Substitutions in a minibinder against an HTH AsnC-type domain protein

The binder covered a mostly helical patch and an adjoining loop on an HTH AsnC-type domain-containing protein from Chromobacteriaceae. This surface mixed hydrophobic side chains with acidic ones. The binder, a 79-residue minibinder, met it mainly with two β-strands. All structures and binding effects described here were computed, and none was measured in a laboratory.

Target sequence: MPAPDNQKETEVADEYKLDELDLAIVEALGDNGRLSPSEIATRIGDISERTVRSRLAAMIENKLIYVGAMPDPSAVGASVLADVTIDVEPGKVSEVANRLVDFECINYVAITSGGQAIAMAMSAATNLELLEFVDTVIGKIPGVRATNVVILLSILKTFGWKTKSAEKLRAKLQNQQ

Starting binder: GHPTFFLFFAGKLSPALKRKQRRFMKELQAKAERGEVTKEQARQKLLDFIREILALADPENGVEEVIVFVGEGEPIIVR

Folding the sequences together gives this model.
């Protein structure tokens, strides 16, 4: 006996998991975050605007997706962008990571496998500011044994979006043909 | 030379407070570069501003701690 459609929808909401329709809505918004529910329904096909509204509202309310704006890195002004990996004393990883997640200058924090337990990304206005944060703020967190900093010279793709730098690189390569 | 200033926020300022903070920092840094404030005057102005921000009862302001550098490697933590 097949499961009723209402039970599937209830299970998705209770389990906080995206089904195929939810993923299609997310993919449409990934192309253009300003699409209306009507435009999304048209792009997916065979679905009502009302269903799109309901699914989108539920996804946002249950924090299954995050809706906001992501400026191109070149539009934020002169910034130093860096990836930082952090070697942490065994047993301290969660505490160190928790200290890092609230810093506004940090835009990515992950607990990783392998020899370096934390990978993060940050921005700073200058190289000196970056150095001071890494050496003095990160470096003085109990449990931090070492840091490794890589300055990001050009960001070509971020969270699925090709940047203006990527467009310029492609144009430059096409002109060399 | 002149002192430089770095702020690192634990938590997120509301958009209005972030704009105010950017203006304040730009103006303070410019005054320091022109020699119109001493290092100690700039430090005090910066700490007063940070304490004002932290004292505001703004539901969108999630900042609980600011780490402040004034030209030296020894930071000041403001809560």
């Amino acid at each position: 006996m097949p499961a009723p459609d209402n039970q599937k929808e209830t299970e998705v909401a209770d389990e906080y998991k995206l089904d195929e329709l939810d993923l299609a809505i997310v993919e449409a918004l990934g192309d253009n975050g300003r699409l209306s529910p009507s435009e999304i329904a048209t792009r997916i096909g065979d679905i009502s605007e009302r269903t799109v509204r309901s699914r989108l509202a539920a996804m946002i309310e249950n924090k299954l997706i995050y809706v906001g704006a992501m400026p191109d890195p070149s539009a934020v002004g002169a910034s130093v962008l860096a990836d930082v990996t952090i070697d942490v004393e065994p047993g301290k990883v969660s505490e160190v990571a928790n200290r890092l997640v609230d810093f506004e200058c940090i835009n990515y924090v992950a607990i990783t496998s392998g020899g370096q337990a934390i990978a993060m990304a940050m921005s700073a206005a200058t190289n000196l500011e970056l150095l001071e944060f890494v050496d003095t703020v990160i470096g003085k967190i109990p449990g931090v044994r070492a840091t490794n900093v890589v300055i990001l010279l050009s960001i070509l793709k971020t969270f699925g979006w090709k940047t203006k730098s990527a467009e310029k690189l492609r144009a430059k390569l096409q002109n060399q043909q | 030379g002149h002192p430089t200033f770095f702020l690192f926020f634990a938590g997120k300022l509301s958009p209005a407070l972030k704009r105010k903070q950017r203006r304040f920092m730009k103006e303070l840094q410019a005054k320091a570069e022109r020699g119109e404030v001493t290092k100690e005057q700039a430090r005090q102005k910066l700490l007063d501003f940070i304490r004002e921000i932290l004292a505001l009862a703004d539901p969108e302001n999630g900042v609980e701690e600011v780490i402040v550098f004034v030209g030296e490697g020894e930071p000041i933590i403001v809560r």

In the starting model, the binder's first strand laid Phe6, Phe8 and Ala10 across a target surface that included Phe103, Leu128, Glu129 and Phe133, while its backbone paired with target Asp102 and Glu104. On the second strand, binder Ile67 and Phe69 both reached target Val137. Each design was made from the template, meaning the best design up to that point, which at first was the starting binder.

1. F8V+G11R changed a first-strand residue and a loop residue just beyond it. Binder Phe8 had rested against target Phe103, Cys105, Glu129 and Phe133, and binder Gly11 had formed a backbone hydrogen bond with target Asp102. The binder with F8V+G11R was predicted to bind less avidly than the template, and was set aside. Its placement on the target was too uncertain for contacts to be read. Valine may have left a gap, or arginine may have fitted poorly where glycine had been, but the two effects could not be separated.

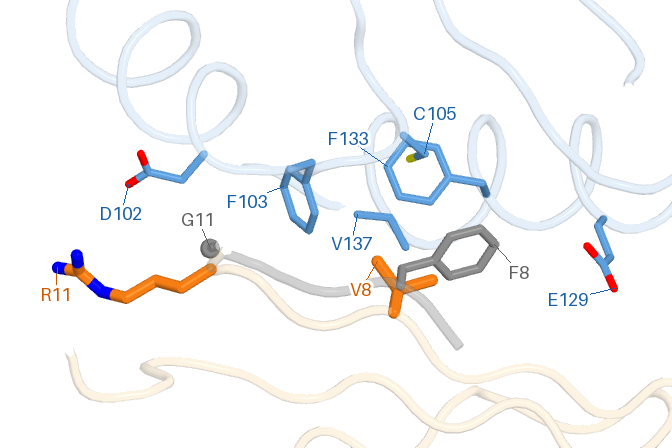
F8V+G11R is shown with the old side chains in gray, the new ones in orange, and target Asp102, Phe103, Cys105, Glu129, Phe133 and Val137 in blue. Only one of the repeated predictions is pictured each time, with dashes for its possible hydrogen bonds; the discussion ignores those that don't recur across predictions.

2. K18N replaced a lysine in the binder's first helix that had formed a salt bridge with target Glu104. The computed verdict was that binding worsened, so Lys18 stayed. No dependable model of the complex emerged. Asparagine is short and neutral and could not have kept the salt bridge, but it is also a poorer helix former, so the cost may have fallen on either the interface or the fold.

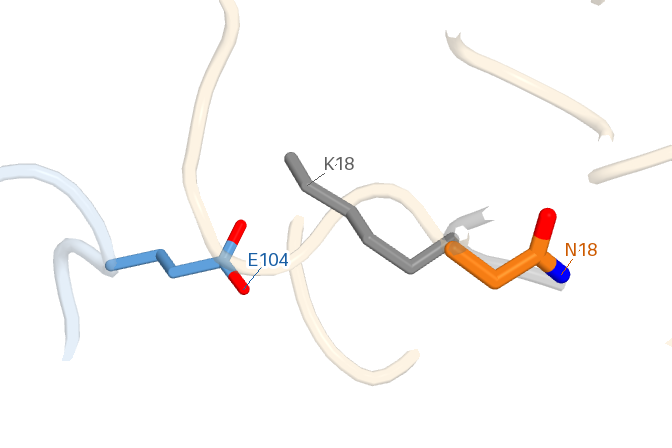
K18N is shown laid onto the earlier design's pose, beside target Glu104.

3. F9I altered a first-strand residue whose backbone had been hydrogen-bonded to that of target Glu104. Predicted binding under F9I was preserved, and the template was left unchanged. Ile9 kept the bond, although binder Phe69 lost contact with target Glu132, and binder Pro75 with target Thr136. Since this position met the target through its main chain, another hydrophobic side chain suited to a strand probably served equally well.

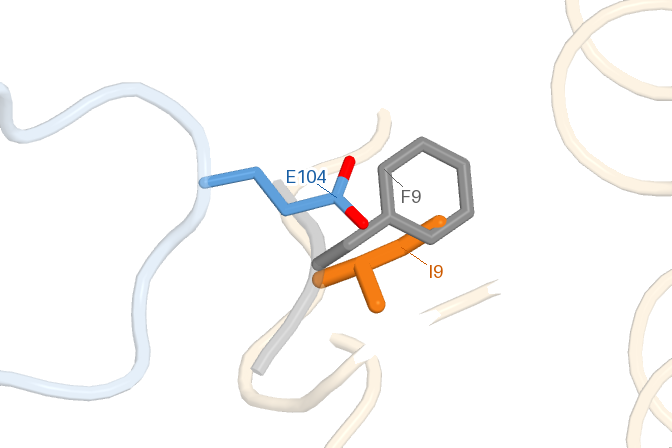
F9I is shown with target Glu104.

4. A10I enlarged a first-strand alanine that had touched target Phe103. Against the target, the A10I form was predicted to perform better than the template, and it took over that role. Ile10 lay against the same phenylalanine. The likely reason for the gain was that a larger nonpolar side chain covered the ring more fully than a methyl group could, and isoleucine's preference for strands may also have helped.

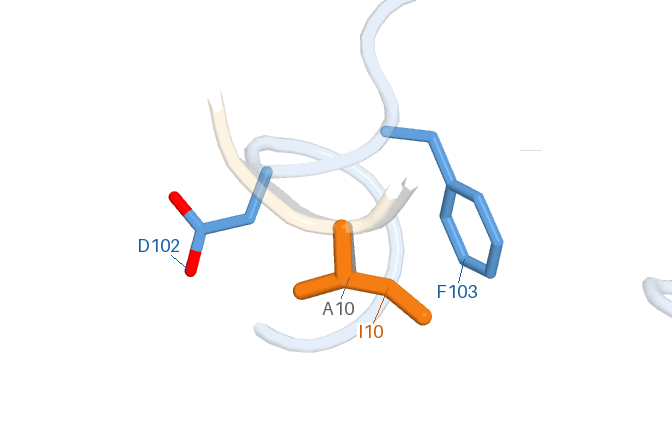
A10I is shown with target Asp102 and Phe103.

5. F8W put a larger aromatic residue in the first strand, where the template's Phe8 had contacted target Phe103, Glu129 and Phe133. Once F8W was introduced, the modelled interaction strengthened, and the substitution was carried forward. Trp8 formed a hydrogen bond to target Glu129 and lay against that residue, Glu132, Phe133 and Val137. The indole probably suited this mixed surface because it offered both a broad nonpolar face and an NH donor. Elsewhere, binder Ile10 gained contact with target Asp102, binder Glu64 came close to that same negative residue, and binder Phe69 parted from target Thr136 and Val137.

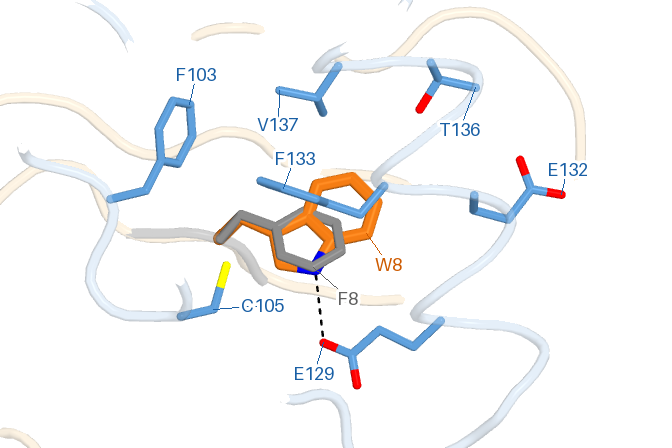
F8W is shown among target Phe103, Glu129, Glu132, Phe133 and Val137.

6. I50A+G73S changed Ile50 in the binder's second helix and Gly73 in a loop, neither of which had made lasting contact with the target. Following I50A+G73S, the binder was predicted to bind more strongly, and this design became the template. Ala50 and Ser73 made no consistent target contact either, so the contacts did not explain the gain. An effect on the binder's own fold was possible, but neither substitution could be credited alone.

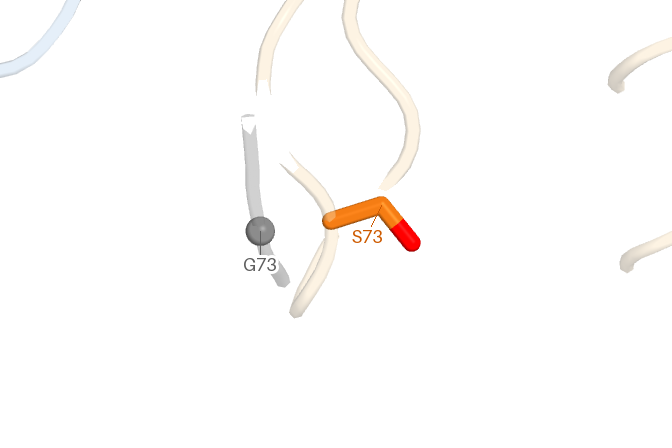
G73S is shown with no target residue near enough to be drawn.

7. I10Y+K31A paired a first-strand substitution with one in the first helix. Binder Ile10 had touched target Asp102 and Phe103, whereas binder Lys31 had no regular partner on the target. The binder with I10Y+K31A was expected to bind more avidly than the template, and both substitutions were kept. Tyr10 lay against target Arg99, Asp102 and Phe103 and formed hydrogen bonds to the backbone of target Asn98 and Arg99. Ala31 remained outside the interface, and binder Arg79 came near the similarly charged target Arg99. The reach and hydroxyl group of tyrosine offered a plausible explanation, although the pairing left each substitution's share unknown.

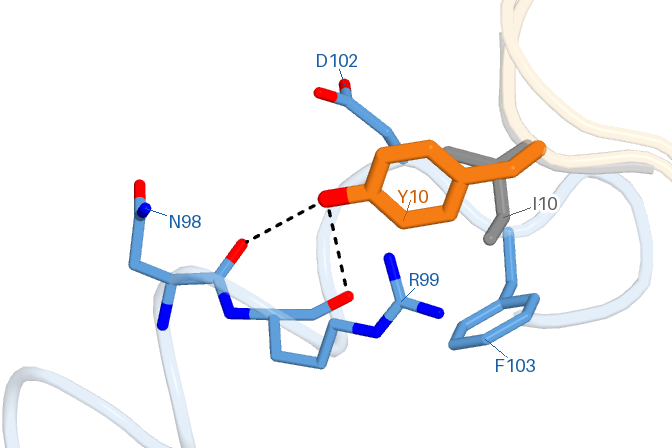
I10Y is shown with target Asn98, Arg99, Asp102 and Phe103.

8. Y10L placed an aliphatic side chain where binder Tyr10 had bonded to the backbone of target Asn98 and Arg99 and covered Arg99, Asp102 and Phe103. Predicted binding under Y10L was impaired, and the template kept its tyrosine. Leu10 still touched target Asp102 and Phe103, but the hydrogen bonds and the contact with Arg99 were gone. Binder Arg79 no longer sat near target Arg99, yet any relief from repulsion evidently did not compensate. This single substitution suggested that nonpolar bulk supplied only part of what tyrosine offered.

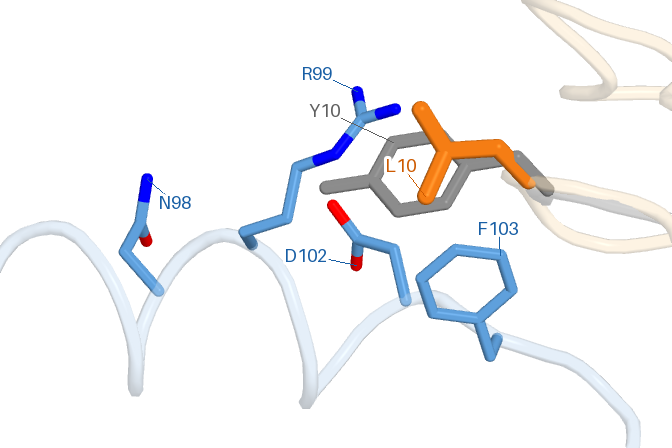
Y10L is shown with target Asn98, Arg99, Asp102 and Phe103.

9. E65M exchanged a second-strand glutamate, which had formed a salt bridge with target Arg99, for a neutral residue. The computed verdict was that binding held steady, and E65M was not adopted. Met65 found no lasting target contact, but neighbouring binder Glu64 took up a salt bridge with Arg99, which probably offset the loss. Binder Trp8 and Phe9 gained packing against target Cys105 and Glu104, respectively. Meanwhile, binder Tyr10 lost its bond to the target Arg99 backbone, binder Ile67 left target Phe103, and binder Lys18 lost its salt bridge with target Glu104. That bridge therefore appeared dispensable, at least in this setting.

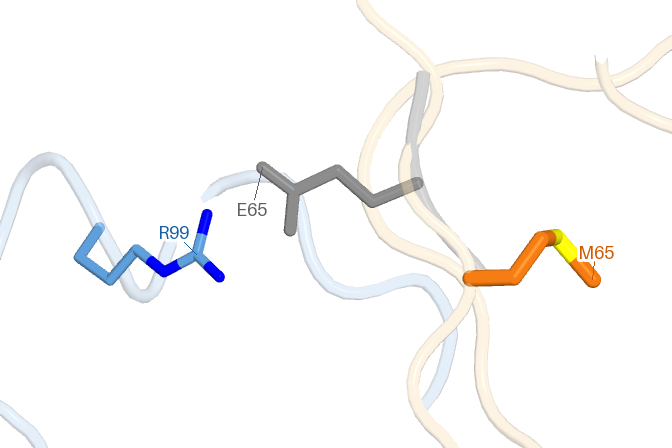
E65M is shown with target Arg99.

10. G11E added an acidic side chain at the loop position whose backbone had bonded to that of target Asp102. Following G11E, the binder was predicted to bind far more weakly, so Gly11 was retained. Glu11 kept the backbone bond but pressed against Asp102, bringing two negative charges together, and binder Tyr10 lost its bond to the backbone of target Asn98. Repulsion probably contributed. Since positively charged arginine had also fared poorly here, albeit alongside F8V, the position may also have depended on glycine's small size or backbone freedom.

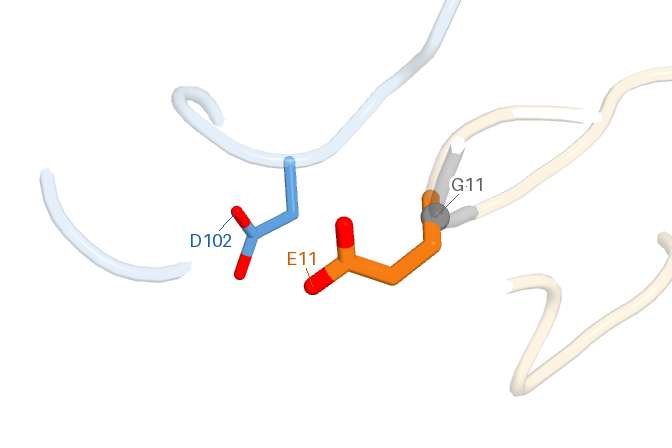
G11E is shown with target Asp102.

11. F9H introduced a polar ring at the first-strand position that had paired with the backbone of target Glu104. Against the target, the F9H form was predicted to perform far worse than the template, and it was dropped. His9 kept the backbone pairing and added a hydrogen bond to Glu104, while binder Tyr10 lost its bond to target Asn98. These contacts hardly accounted for so large a decline. Because isoleucine had been tolerated earlier, the position probably needed a hydrophobic side chain, perhaps to seat the strand against the rest of the binder.

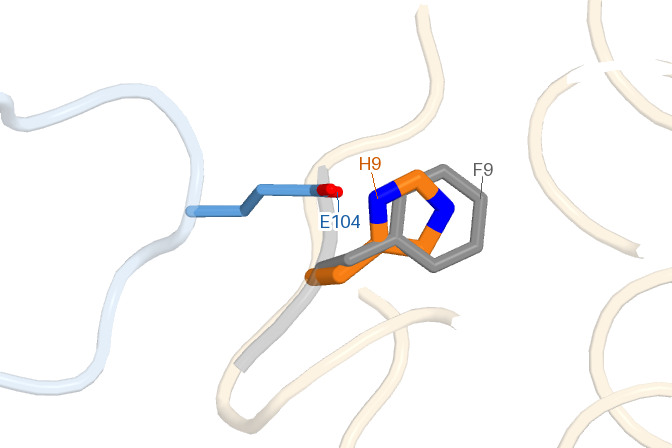
F9H is shown with target Glu104.

12. Y10T put a short hydroxyl-bearing residue where binder Tyr10 had reached the backbone of target Asn98 and Arg99 and lain on Arg99, Asp102 and Phe103. Once Y10T was introduced, the modelled interaction weakened, and the template stood. Thr10 touched only target Asp102 and Phe103. Binder Phe9 gained packing against target Glu104, and binder Arg79 was no longer close to target Arg99. As with leucine, the bonds to the target backbone disappeared, suggesting that a hydroxyl helped only on a side chain long enough to deliver it.

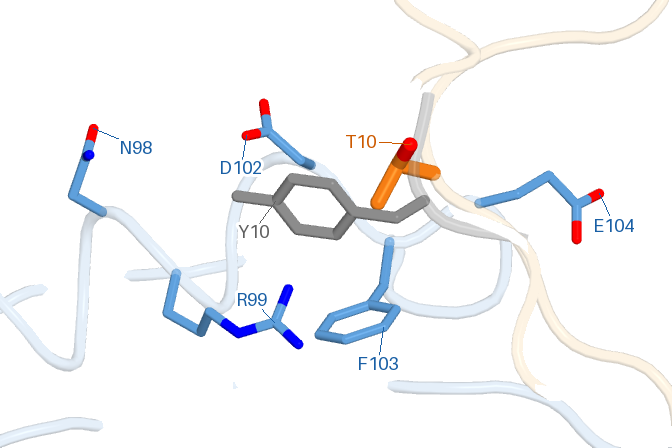
Y10T is shown with target Asn98, Arg99, Asp102, Phe103 and Glu104.

13. F69L changed a second-strand phenylalanine that had rested on target Glu132. The binder with F69L was expected to bind about as avidly as the template, which kept Phe69. Leu69 made the same contact with Glu132. An aromatic ring thus seemed unnecessary here, presumably because leucine provided enough nonpolar surface for this modest contact.

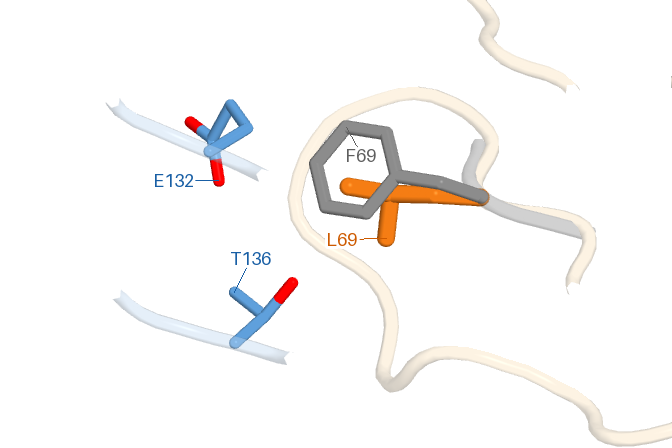
F69L is shown with target Glu132 and Thr136.

14. F9H+F69N placed a polar residue in each of the two strands. Binder Phe9 had paired with the backbone of target Glu104, and binder Phe69 had touched target Glu132. The computed verdict was that binding worsened greatly, and neither substitution was kept. The binder could not be positioned reliably, so its new contacts were unknown. F9H alone had already caused a large predicted loss and could have accounted for this one, leaving the effect of Asn69 unresolved.

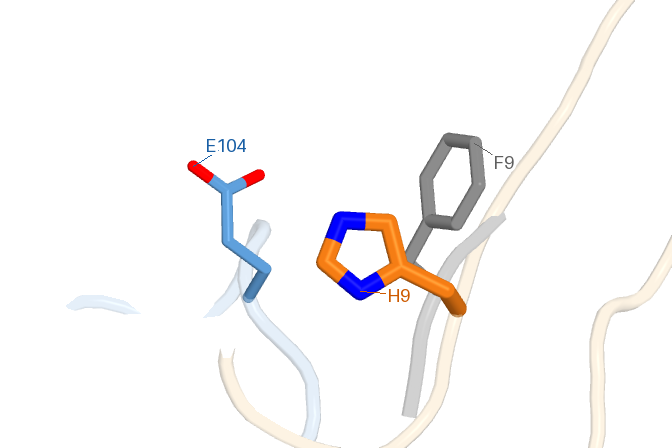
The F9H substitution of F9H+F69N is shown with target Glu104.

15. W8F+E65F restored the original residue at position 8 and put an aromatic ring in the second strand. Binder Trp8 had bonded to target Glu129 and also contacted Glu132, Phe133 and Val137, while binder Glu65 had paired with target Arg99. Predicted binding under W8F+E65F was impaired, and the template was unchanged. The binder shifted on the target. Phe8 touched target Glu129, Phe133 and Val137 without a hydrogen bond, and Phe65 found no stable partner. Binder Tyr10 traded its bonds to the target backbone for one to Asp102, and binder Lys18 lost its salt bridge, though binder Phe9 and Val68 gained packing on target Glu104 and Glu132, respectively. A cost from removing the indole would have agreed with design 5, but Phe65 was never examined alone.

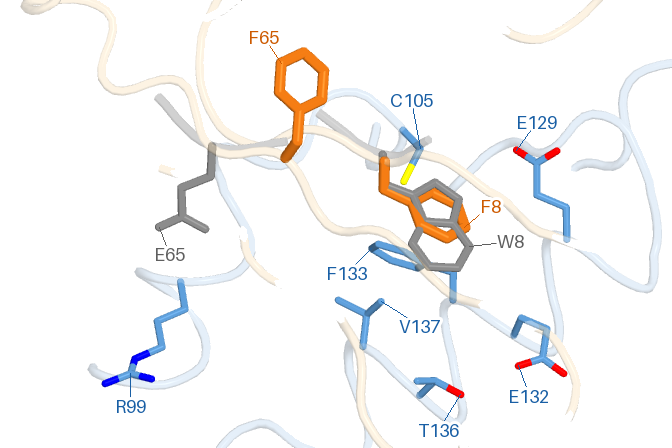
W8F+E65F is shown with target Arg99, Glu129, Glu132, Phe133 and Val137.

The best design overall was design 7, which carried F8W+A10Y+K31A+I50A+G73S relative to the starting binder. It was predicted to bind far better than the start, and its interface was modelled with confidence.

Final binder: GHPTFFLWFYGKLSPALKRKQRRFMKELQAAAERGEVTKEQARQKLLDFAREILALADPENGVEEVIVFVGESEPIIVR

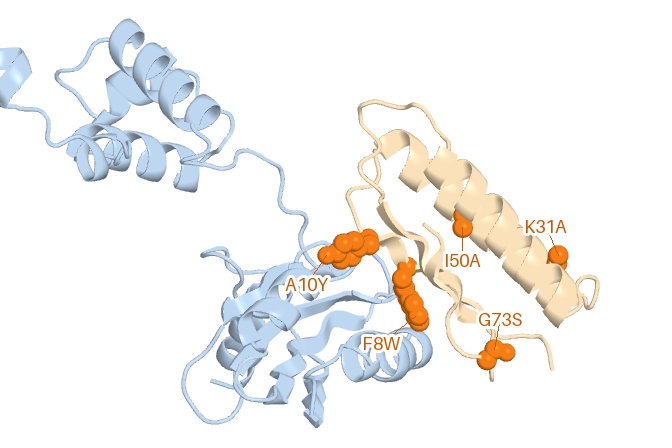
The whole final complex is shown with the target in pale blue, the binder in pale orange, and the side chains that differ from the start as orange spheres.

The predictions favored a binder whose first strand paired with the target backbone at Asp102 and Glu104 and presented aromatic side chains able to form hydrogen bonds. At binder position 8, tryptophan did best, covering target Phe133 and Val137 while bonding to Glu129. At position 10, tyrosine did best, covering target Phe103 while reaching the backbone of Asn98 and Arg99. Position 9 called for a hydrophobic residue such as phenylalanine or isoleucine, position 11 for glycine, and position 18 for lysine over asparagine. The second strand was more permissive, accepting methionine at 65 or leucine at 69 without gain. Binder Ala31, Ala50 and Ser73 lay outside the interface, and their individual value remained unknown. The predictions argued against leucine or threonine at position 10, and most strongly against histidine at position 9 and glutamate at position 11, beside target Asp102.